The target is a YmaF family protein from Clostridium.

Target sequence: MEKHSHAYSGSTTYNDGHIHHYGGVTAKAKSGVPHCHYMEGTTTYYEDHEHEYCTKTGPVIMLPNGLHYHYFETRVKLADGHIHYISGFTSAD

Starting binder sequence: SEDEEKAIKLFTAIGESESEEEAVALLEEAKKLKGGYGELASNFLSTLQKNKDLPKYQEAAKSFAKTLAEN

Backbone model:
């Protein structure tokens, strides 16, 4: 029973006049079966605030070479009176 | 910013590290960064030690540094 994870990084949507950056590694999930990954973290700061996020990726997206990746999107937690969204694709594994 | 430039250098170095020991040492230095980068480095370190998947964290670090450099 093999488990694996994916790397991710990106920038939030532009809201309230700025963006934040984020990066990390997903939680592990079982290889070789339909699955999703939990991902959580905190963005970088902009003017002394940051946003937390916690979400689950979408399902497996297969590449021709047998590797796979996942789409993710979520709203970050409210901070400093506003929100941003994150979205993107994880690394292939 | 100065913090961002330091973060780019440290996370690039983490991605180019050649051992878990080197990556951990670089992450310990990165924890001292301001601007939220220290918190991100702390999360990398704790989850790396739990998951033991060094190549994945090197990949994530390099990708994050690239994201910062492009903005």
């Amino acid at each position: 029973m093999e488990k694996h994870s994916h790397a991710y990084s990106g920038s939030t949507t532009y809201n309230d006049g700025h963006i934040h950056h984020y990066g990390g590694v997903t939680a592990k999930a079982k290889s070789g079966v339909p699955h999703c990954h939990y991902m959580e973290g905190t963005t970088t700061y902009y003017e002394d605030h940051e946003h937390e996020y916690c979400t689950k990726t979408g399902p497996v997206i297969m590449l021709p070479n047998g590797l796979h990746y996942h789409y993710f999107e979520t709203r970050v937690k409210l901070a400093d009176g506003h929100i941003h969204y994150i979205s993107g694709f994880t690394s292939a594994d | 910013s100065e913090d961002e430039e330091k973060a780019i250098k440290l996370f690039t170095a983490i991605g180019e590290s050649e051992s878990e020991e080197e990556a951990v040492a670089l992450l310990e230095e990165a924890k001292k960064l301001k601007g939220g980068y220290g918190e991100l480095a702390s999360n990398f370190l704790s989850t790396l030690q739990k998951n033991k998947d060094l190549p994945k964290y090197q990949e994530a670090a390099k990708s994050f540094a690239k994201t910062l450099a492009e903005n």

All structures and outcomes here are computed predictions, not experimental measurements.

## Design 1: position 57

Q: With tyrosine 57 to arginine, does the binder retain less predicted affinity than the baseline, our best design so far?

A: Yes, far less, so the starting binder remains the baseline. Tyr57, in the binder's fourth helix, rests against the target's Val25. The arginine version has no reliable modelled pose, perhaps because a long, charged side chain is a poor neighbor for valine.

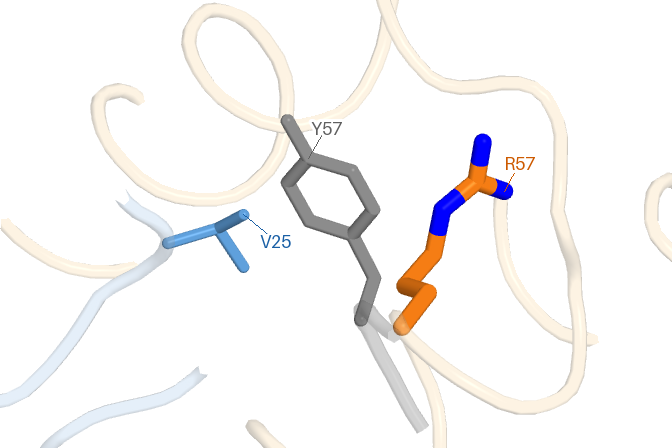
Tyrosine 57 to arginine, laid onto the baseline's pose near Val25, with the old side chain gray, the new one orange and target residues blue. Throughout, dashed lines are the polar contacts of just the one model drawn; the text counts only contacts that most of the models share.

## Design 2: position 64

Q: Does tyrosine's neighbor along the fourth helix, phenylalanine 64, make a better predicted binder when mutated to glutamine?

A: No, a much poorer one, and we drop it. The binder's Phe64 lies against the target's His21, Tyr22 and Thr44. With glutamine the complex cannot be modelled convincingly, suggesting that a flexible polar group cannot replace the flat, hydrophobic ring.

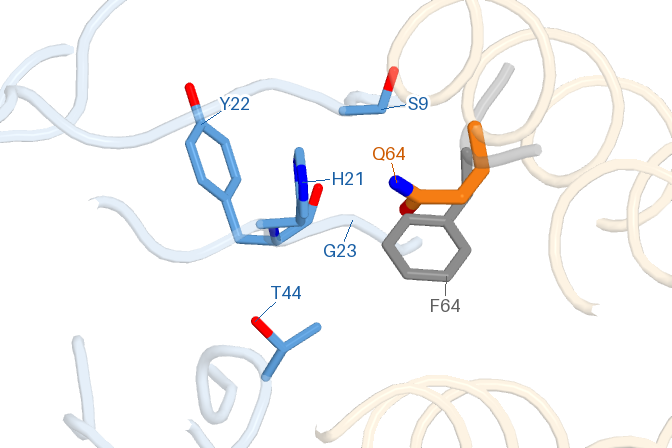
Phenylalanine 64 to glutamine, with the target's His21, Tyr22 and Thr44.

## Design 3: positions 56 and 64

Q: Could lysine 56 to arginine plus phenylalanine 64 to methionine give a tighter predicted hold?

A: No, a far looser one, and neither is kept. Lys56, also in the fourth helix, lies along the target's Ser5, His6 and Val25, hydrogen-bonds to the Ser5 backbone and forms a salt bridge with Asp93. Arginine preserves charge and methionine stays hydrophobic, but both change shape. No dependable pose emerges, and either could be responsible.

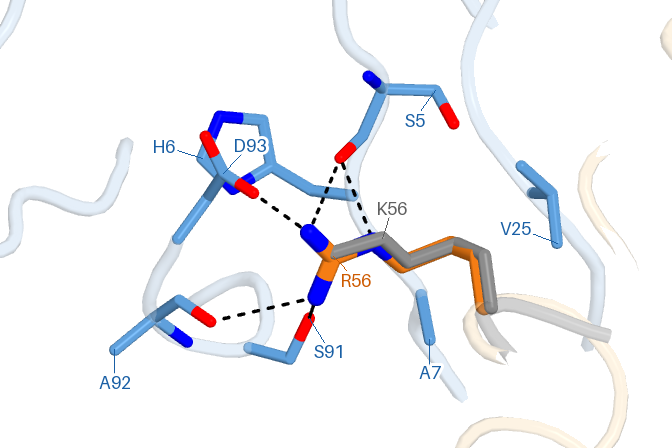
Lysine 56 to arginine, with the target's Ser5, His6, Val25 and Asp93.

## Design 4: position 59

Q: If the binder carried glutamate 59 to alanine, would its predicted binding get stronger?

A: No, it would weaken sharply, so Glu59 stays. This fourth-helix residue touches the target's Ala7 and hydrogen-bonds to Ser91. Alanine is short and has no polar group for that bond, which may be why its binding position becomes uncertain.

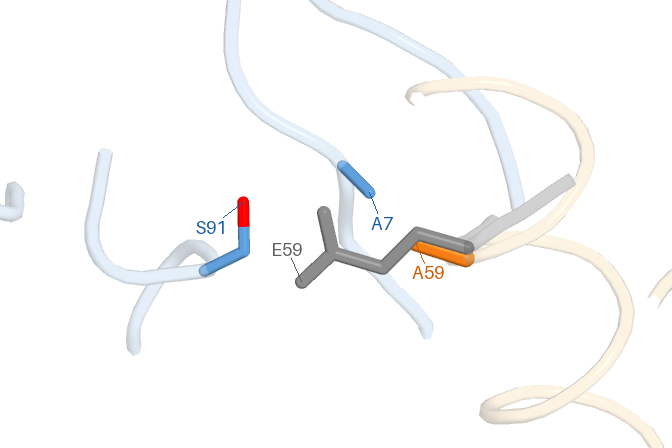
Glutamate 59 to alanine, with the target's Ala7 and Ser91.

## Design 5: positions 37 and 64

Q: Does combining tyrosine 37 to lysine with phenylalanine 64 to asparagine leave less predicted affinity?

A: Yes, much less, and the baseline stands. Tyr37, in the binder's third helix, shares the target's Thr44 with Phe64. Both rings give way to polar side chains, and the model finds no convincing arrangement. Lost packing is a plausible cause, though we cannot divide the blame.

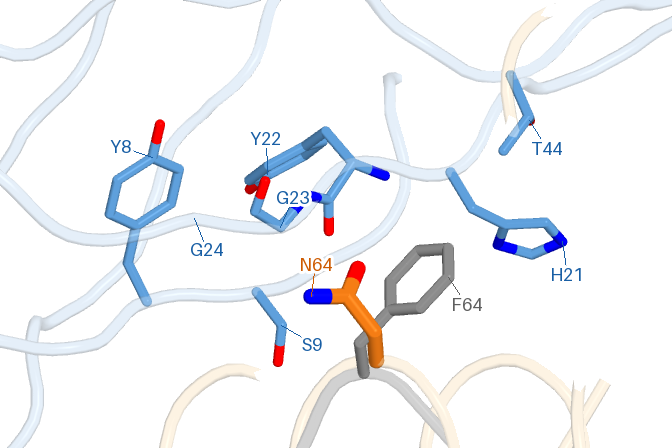
Phenylalanine 64 to asparagine, laid onto the baseline's pose near the target's His21, Tyr22 and Thr44.

## Design 6: position 36

Q: Is the glycine 36 to valine version predicted to be a better binder?

A: No, it is poorer, and we keep glycine. Gly36 sits in a binder loop and only grazes the target's Tyr45, but neighboring Gly35 forms a backbone hydrogen bond with that tyrosine. The valine version has no trustworthy pose. Its branched side chain may restrict a loop that depends on glycine's freedom to bend.

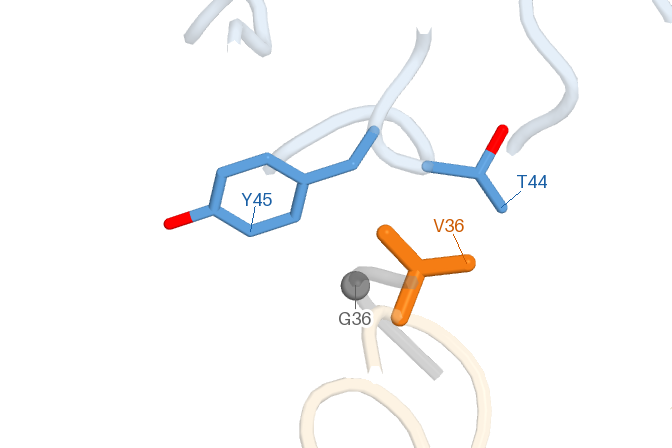
Glycine 36 to valine, with the target's Thr44 and Tyr45.

## Design 7: position 39

Q: Could glutamate 39 to lysine tighten the modelled hold on the target?

A: Yes, greatly, and this becomes the baseline. Glu39, in the binder's third helix, touches and hydrogen-bonds to the target's Tyr45. Lysine gives that up to lie against Thr42 and form a salt bridge with Glu50. The gain probably comes from presenting a positive charge to an acidic spot on the target.

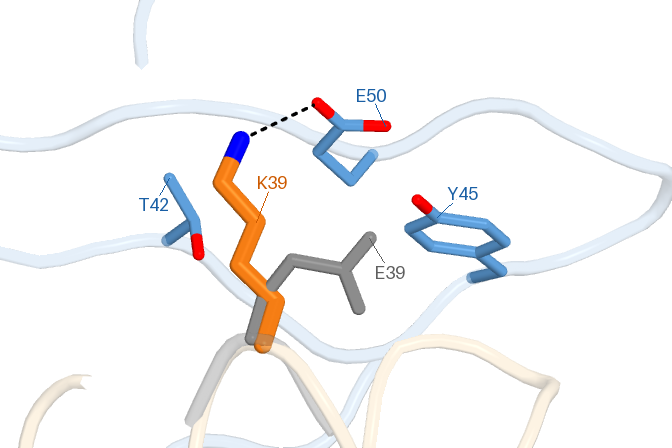
Glutamate 39 to lysine, with the target's Thr42, Tyr45 and Glu50.

## Design 8: position 64

Q: Would phenylalanine 64 to alanine strengthen predicted binding?

A: No, it would weaken it severely, so Phe64 stays. Alanine leaves only a methyl group where the ring meets the target's His21, Tyr22 and Thr44, and the binder no longer settles into a clear pose. Being nonpolar is apparently not enough here without the bulk to fill the space.

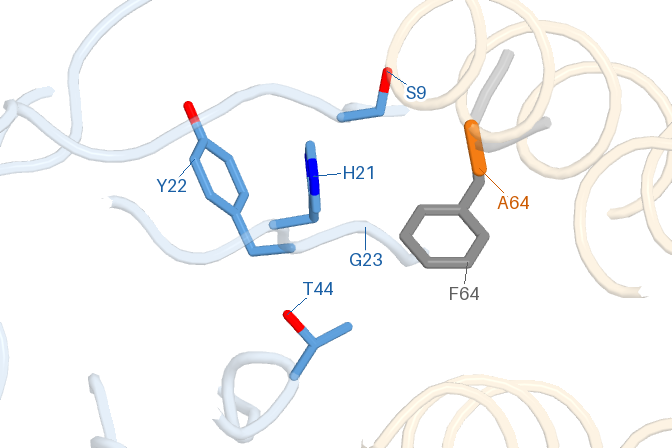
Phenylalanine 64 to alanine, with the target's His21, Tyr22 and Thr44.

## Design 9: positions 4 and 40

Q: With glutamate 4 to tyrosine and leucine 40 to isoleucine, does the binder retain less predicted affinity?

A: No, it holds more, and both join the baseline. In the first helix, Glu4 only brushes the target's His21, and Tyr4 makes no lasting contact. In the third, Leu40 skims the target's Gly23, whereas Ile40 sits against Thr44.

Nearby, the binder's Phe64 shifts from Thr44 to Gly23, and its Lys39 nestles against the target's Glu50. Isoleucine's different branching may improve the fit, but neither mutation is tested alone.

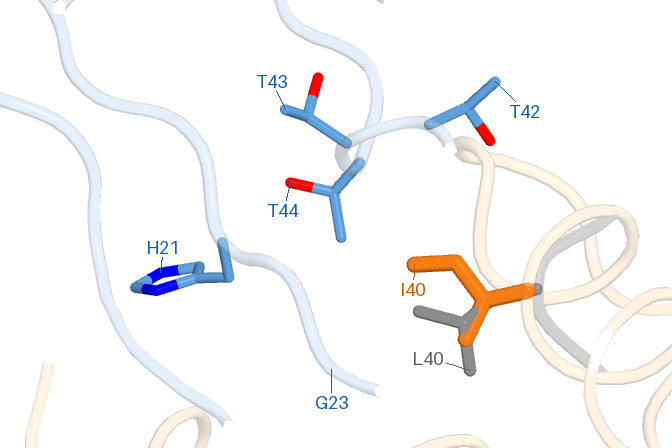
Leucine 40 to isoleucine, with the target's Gly23 and Thr44.

## Design 10: position 64

Q: Does phenylalanine 64 to leucine make a better predicted binder?

A: No, a poorer one, and the baseline is unchanged. Phe64 now covers the target's His21, Tyr22 and Gly23, while leucine makes only glancing contact with Ser9, Tyr22 and Gly23. Glycine has no side chain and leaves the target's strand exposed, a surface that a flat ring probably covers better than a branched chain.

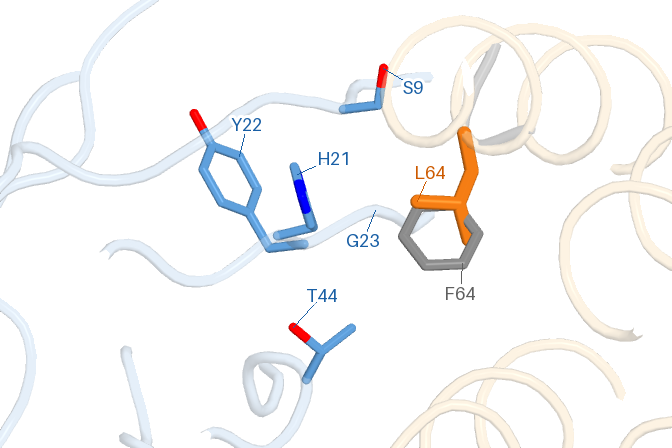
Phenylalanine 64 to leucine, with the target's Ser9, His21, Tyr22 and Gly23.

## Design 11: position 57

Q: Could tyrosine 57 to valine give a tighter predicted hold?

A: Yes, a tighter hold, and Val57 enters the baseline. Tyrosine leans on the target's Val25, while valine has no persistent target contact. Instead, the binder's Phe44 moves from Gly23 to Val25, its Thr47 also reaches Val25, and its Phe64 regains the target's Thr44. A compact, uncharged residue seems to let its neighbors settle in, which the long, charged arginine presumably does not.

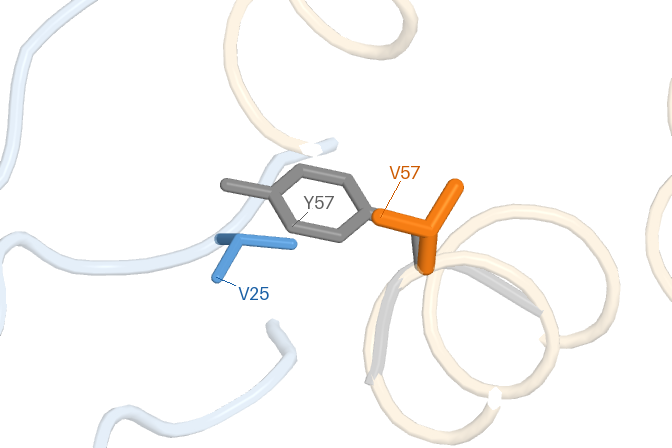
Tyrosine 57 to valine, with the target's Val25.

## Design 12: position 67

Q: If the binder carried threonine 67 to glutamate, would computed binding get stronger?

A: No, it would stay about the same, so we keep threonine. Late in the fourth helix, Thr67 hydrogen-bonds to the target's Ser9 and touches Gly10 and His21. Glutamate keeps the Gly10 contact but bonds to the backbone and side chain of Ser11 instead. One polar attachment appears to compensate for the other.

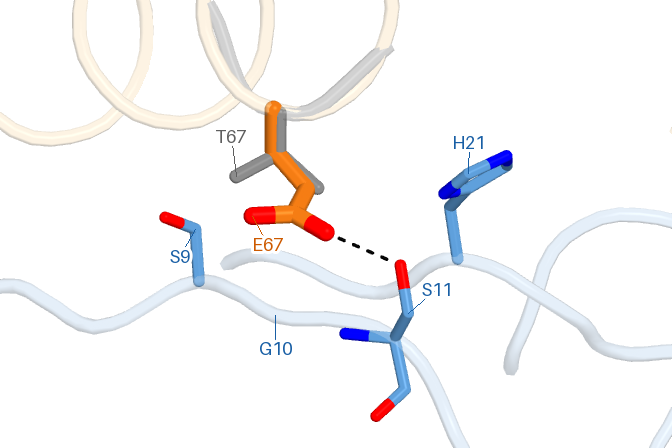
Threonine 67 to glutamate, with the target's Ser9, Gly10, Ser11 and His21.

## Design 13: position 36

Q: On the current baseline, does glycine 36 to valine leave less predicted affinity?

A: Yes, far less, and Gly36 stays. It lightly touches the target's Thr44 and Tyr45, and with valine the pose is again unresolved. Such faint contacts hardly explain the loss, so the loop's shape or a lack of room is the likelier cause.

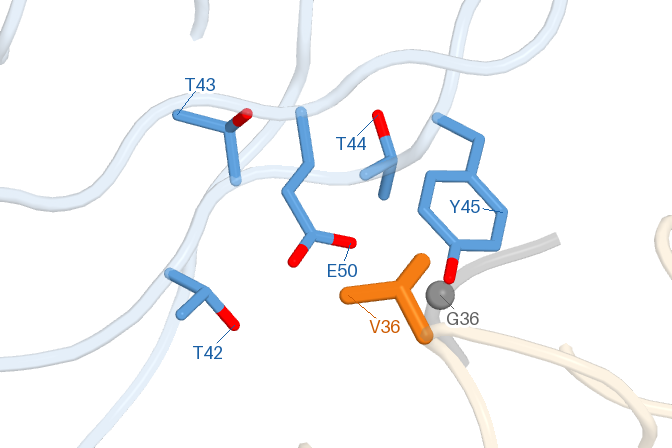
Glycine 36 to valine, with the target's Thr44, Tyr45 and Glu50.

## Design 14: positions 56 and 68

Q: Is a binder with lysine 56 to serine and leucine 68 to glycine predicted to be better?

A: No, it is much poorer, and both are discarded. Serine keeps the target's Val25 but loses Ser5, His6, Ala7 and the Asp93 salt bridge. Leu68 rests on the target's His21, which glycine scarcely reaches.

The binder's Asp53 picks up a hydrogen bond to Ser5, but its Glu59 loses the bond to Ser91 and its Lys39 leaves Thr42. Thinner packing at both ends of the fourth helix's contact face may be the cause, with each mutation's share unknown.

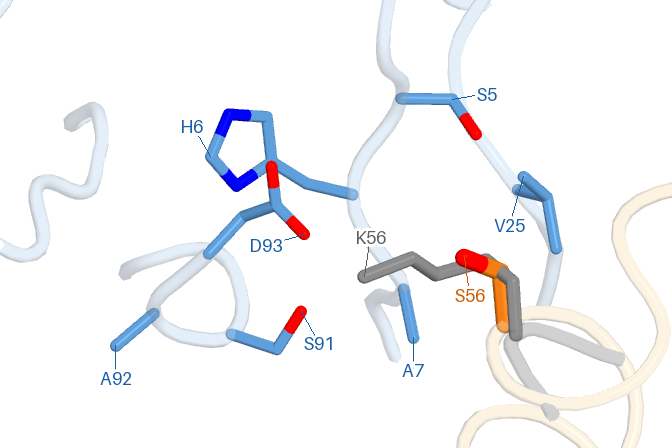
Lysine 56 to serine, with the target's Ser5, His6, Ala7, Val25 and Asp93.

## Design 15: positions 56 and 60

Q: Could lysine 56 to leucine with alanine 60 to glutamate tighten the predicted hold?

A: No, it becomes far looser, so the baseline stands. The binder's Lys56 and Ala60 both meet the target's Ala7, and the mutated pair yields no credible pose. Leucine cannot make lysine's polar bonds, while glutamate puts bulk and charge into a close, nonpolar contact. Either could matter.

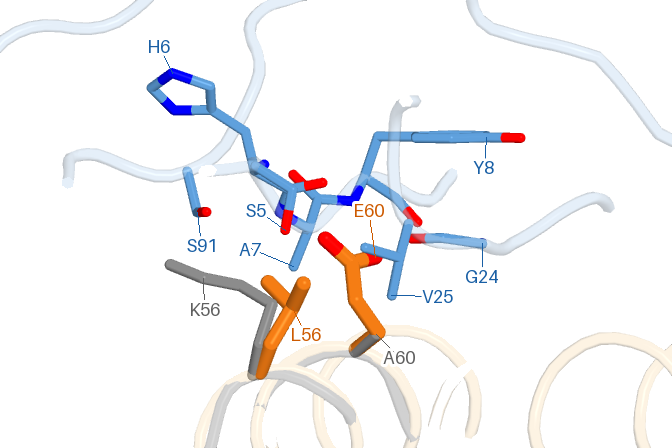
Lysine 56 to leucine and alanine 60 to glutamate, laid onto the baseline's pose near the target's Ser5, Ala7 and Val25.

## Design 16: positions 39 and 67

Q: Would lysine 39 to glutamate together with threonine 67 to alanine strengthen predicted binding?

A: No, it would weaken it greatly, and neither carries forward. Glu39 replaces the salt bridge to the target's Glu50 with a like charge close by. Ala67 loses the hydrogen bond to the target's Ser9 and only skims Ser9, Gly10 and His21. Design 7 suggests the charge reversal is costly, but alanine's contribution cannot be separated.

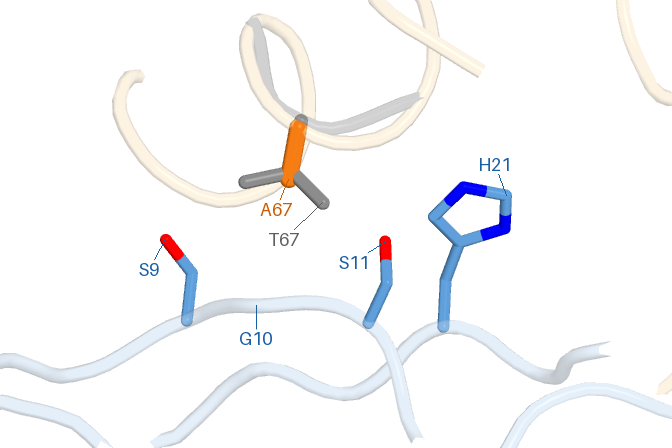
Threonine 67 to alanine, with the target's Ser9, Gly10 and His21.

## Design 17: position 56

Q: Does the lysine 56 to isoleucine variant retain less predicted affinity?

A: No, it retains about the same, and lysine stays. Isoleucine still lies against the target's Ser5, His6, Ala7 and Val25, although the Ser5 hydrogen bond and Asp93 salt bridge disappear. The binder's Glu59 also loses its bond to Ser91, while its Phe44 gains Gly23. Well-fitted packing can apparently stand in for those polar links, so the Ser91 bond alone may not explain design 4.

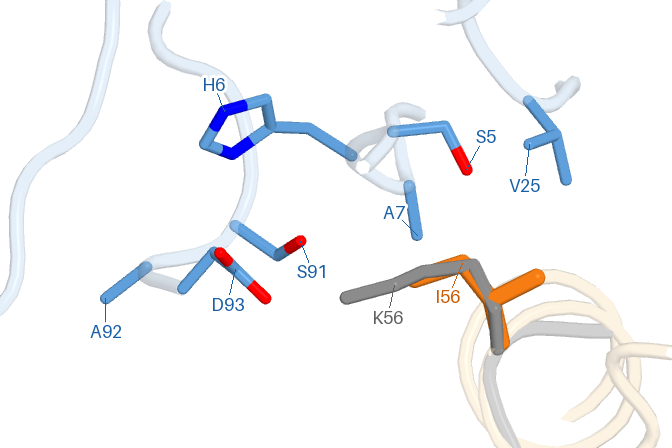
Lysine 56 to isoleucine, with the target's Ser5, His6, Ala7, Val25 and Asp93.

## Design 18: positions 47 and 60

Q: Do threonine 47 to valine and alanine 60 to lysine make a better predicted binder?

A: No, a far poorer one, and we keep neither. The binder's Thr47, in the third helix, touches the target's Val25, and its Ala60 touches Ala7. The new design cannot be placed with any certainty. Valine is close to threonine in size, so crowding by lysine is a reasonable suspicion, though it is not tested alone.

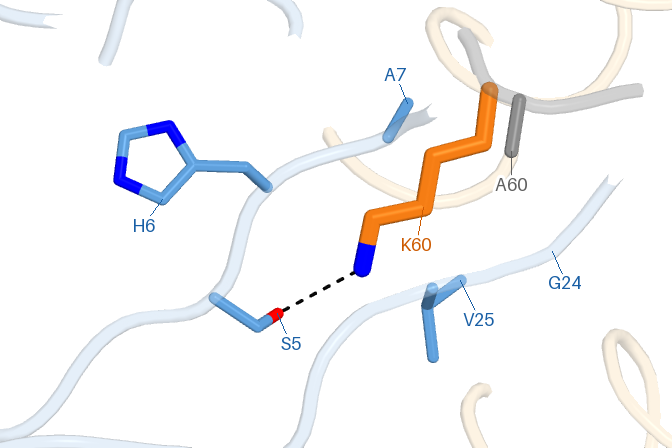
Alanine 60 to lysine, with the target's Ala7, Gly24 and Val25.

## Design 19: position 64

Q: Could phenylalanine 64 to tryptophan give a tighter modelled hold?

A: No, a much looser one, so Phe64 stays. Tryptophan meets the same target residues, His21, Tyr22, Gly23 and Thr44, so its own contacts do not explain the drop. Elsewhere, the binder's Ser63 loses a backbone-mediated hydrogen bond to Ser9, and its Phe44 slips from Val25 to Gly23. The larger ring may be nudging the interface out of place.

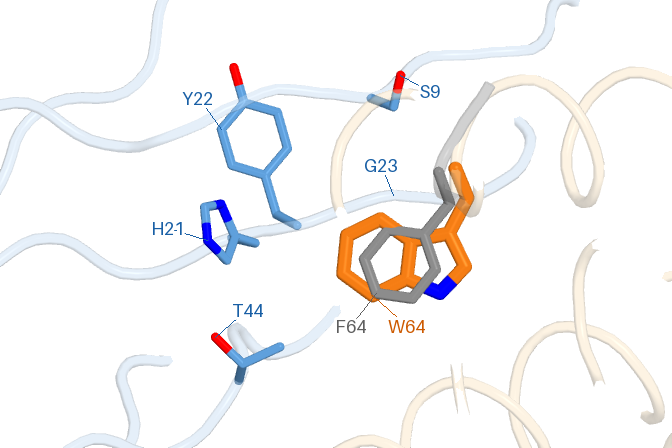
Phenylalanine 64 to tryptophan, with the target's Ser9, His21, Tyr22, Gly23 and Thr44.

## The resulting binder

The best overall is design 11, which carries glutamate 4 to tyrosine, glutamate 39 to lysine, leucine 40 to isoleucine and tyrosine 57 to valine. Its interface is confidently modelled, and it is predicted to bind far better than the starting binder.

Final binder sequence: SEDYEKAIKLFTAIGESESEEEAVALLEEAKKLKGGYGKIASNFLSTLQKNKDLPKVQEAAKSFAKTLAEN

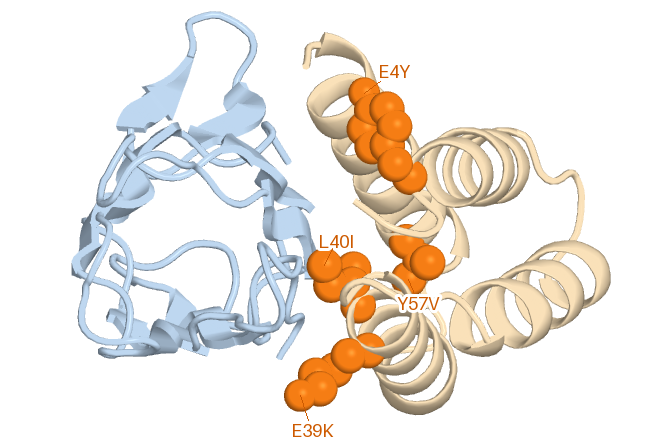
The whole final complex, with the target pale blue, the binder pale orange and side chains that differ from the start as orange spheres.

## What this target wants

The predictions favor a binder that lays its third and fourth helices against the target's strands. Phenylalanine suits binder position 64, over the target's His21, Tyr22, Gly23 and Thr44, and smaller, polar and larger replacements all fare worse. Lysine suits position 39, opposite the target's Glu50. A compact valine at 57 appears to let the binder's Phe44 and Thr47 reach the target's Val25. Tyr4 and Ile40 are supported only as a pair.

Along the fourth helix, the predictions favor lysine or isoleucine at 56 to cover the target's Ser5, His6, Ala7 and Val25, glutamate at 59, and threonine or glutamate at 67 to hydrogen-bond with the target's Ser9 or Ser11. The binder's Tyr37, Ala60 and Leu68 are sensible to keep, although they are only ever changed alongside other mutations.

The predictions argue against a negative charge at binder position 39, arginine at 57, alanine at 59, valine in place of the loop's Gly36 and, more tentatively, long charged side chains at 60.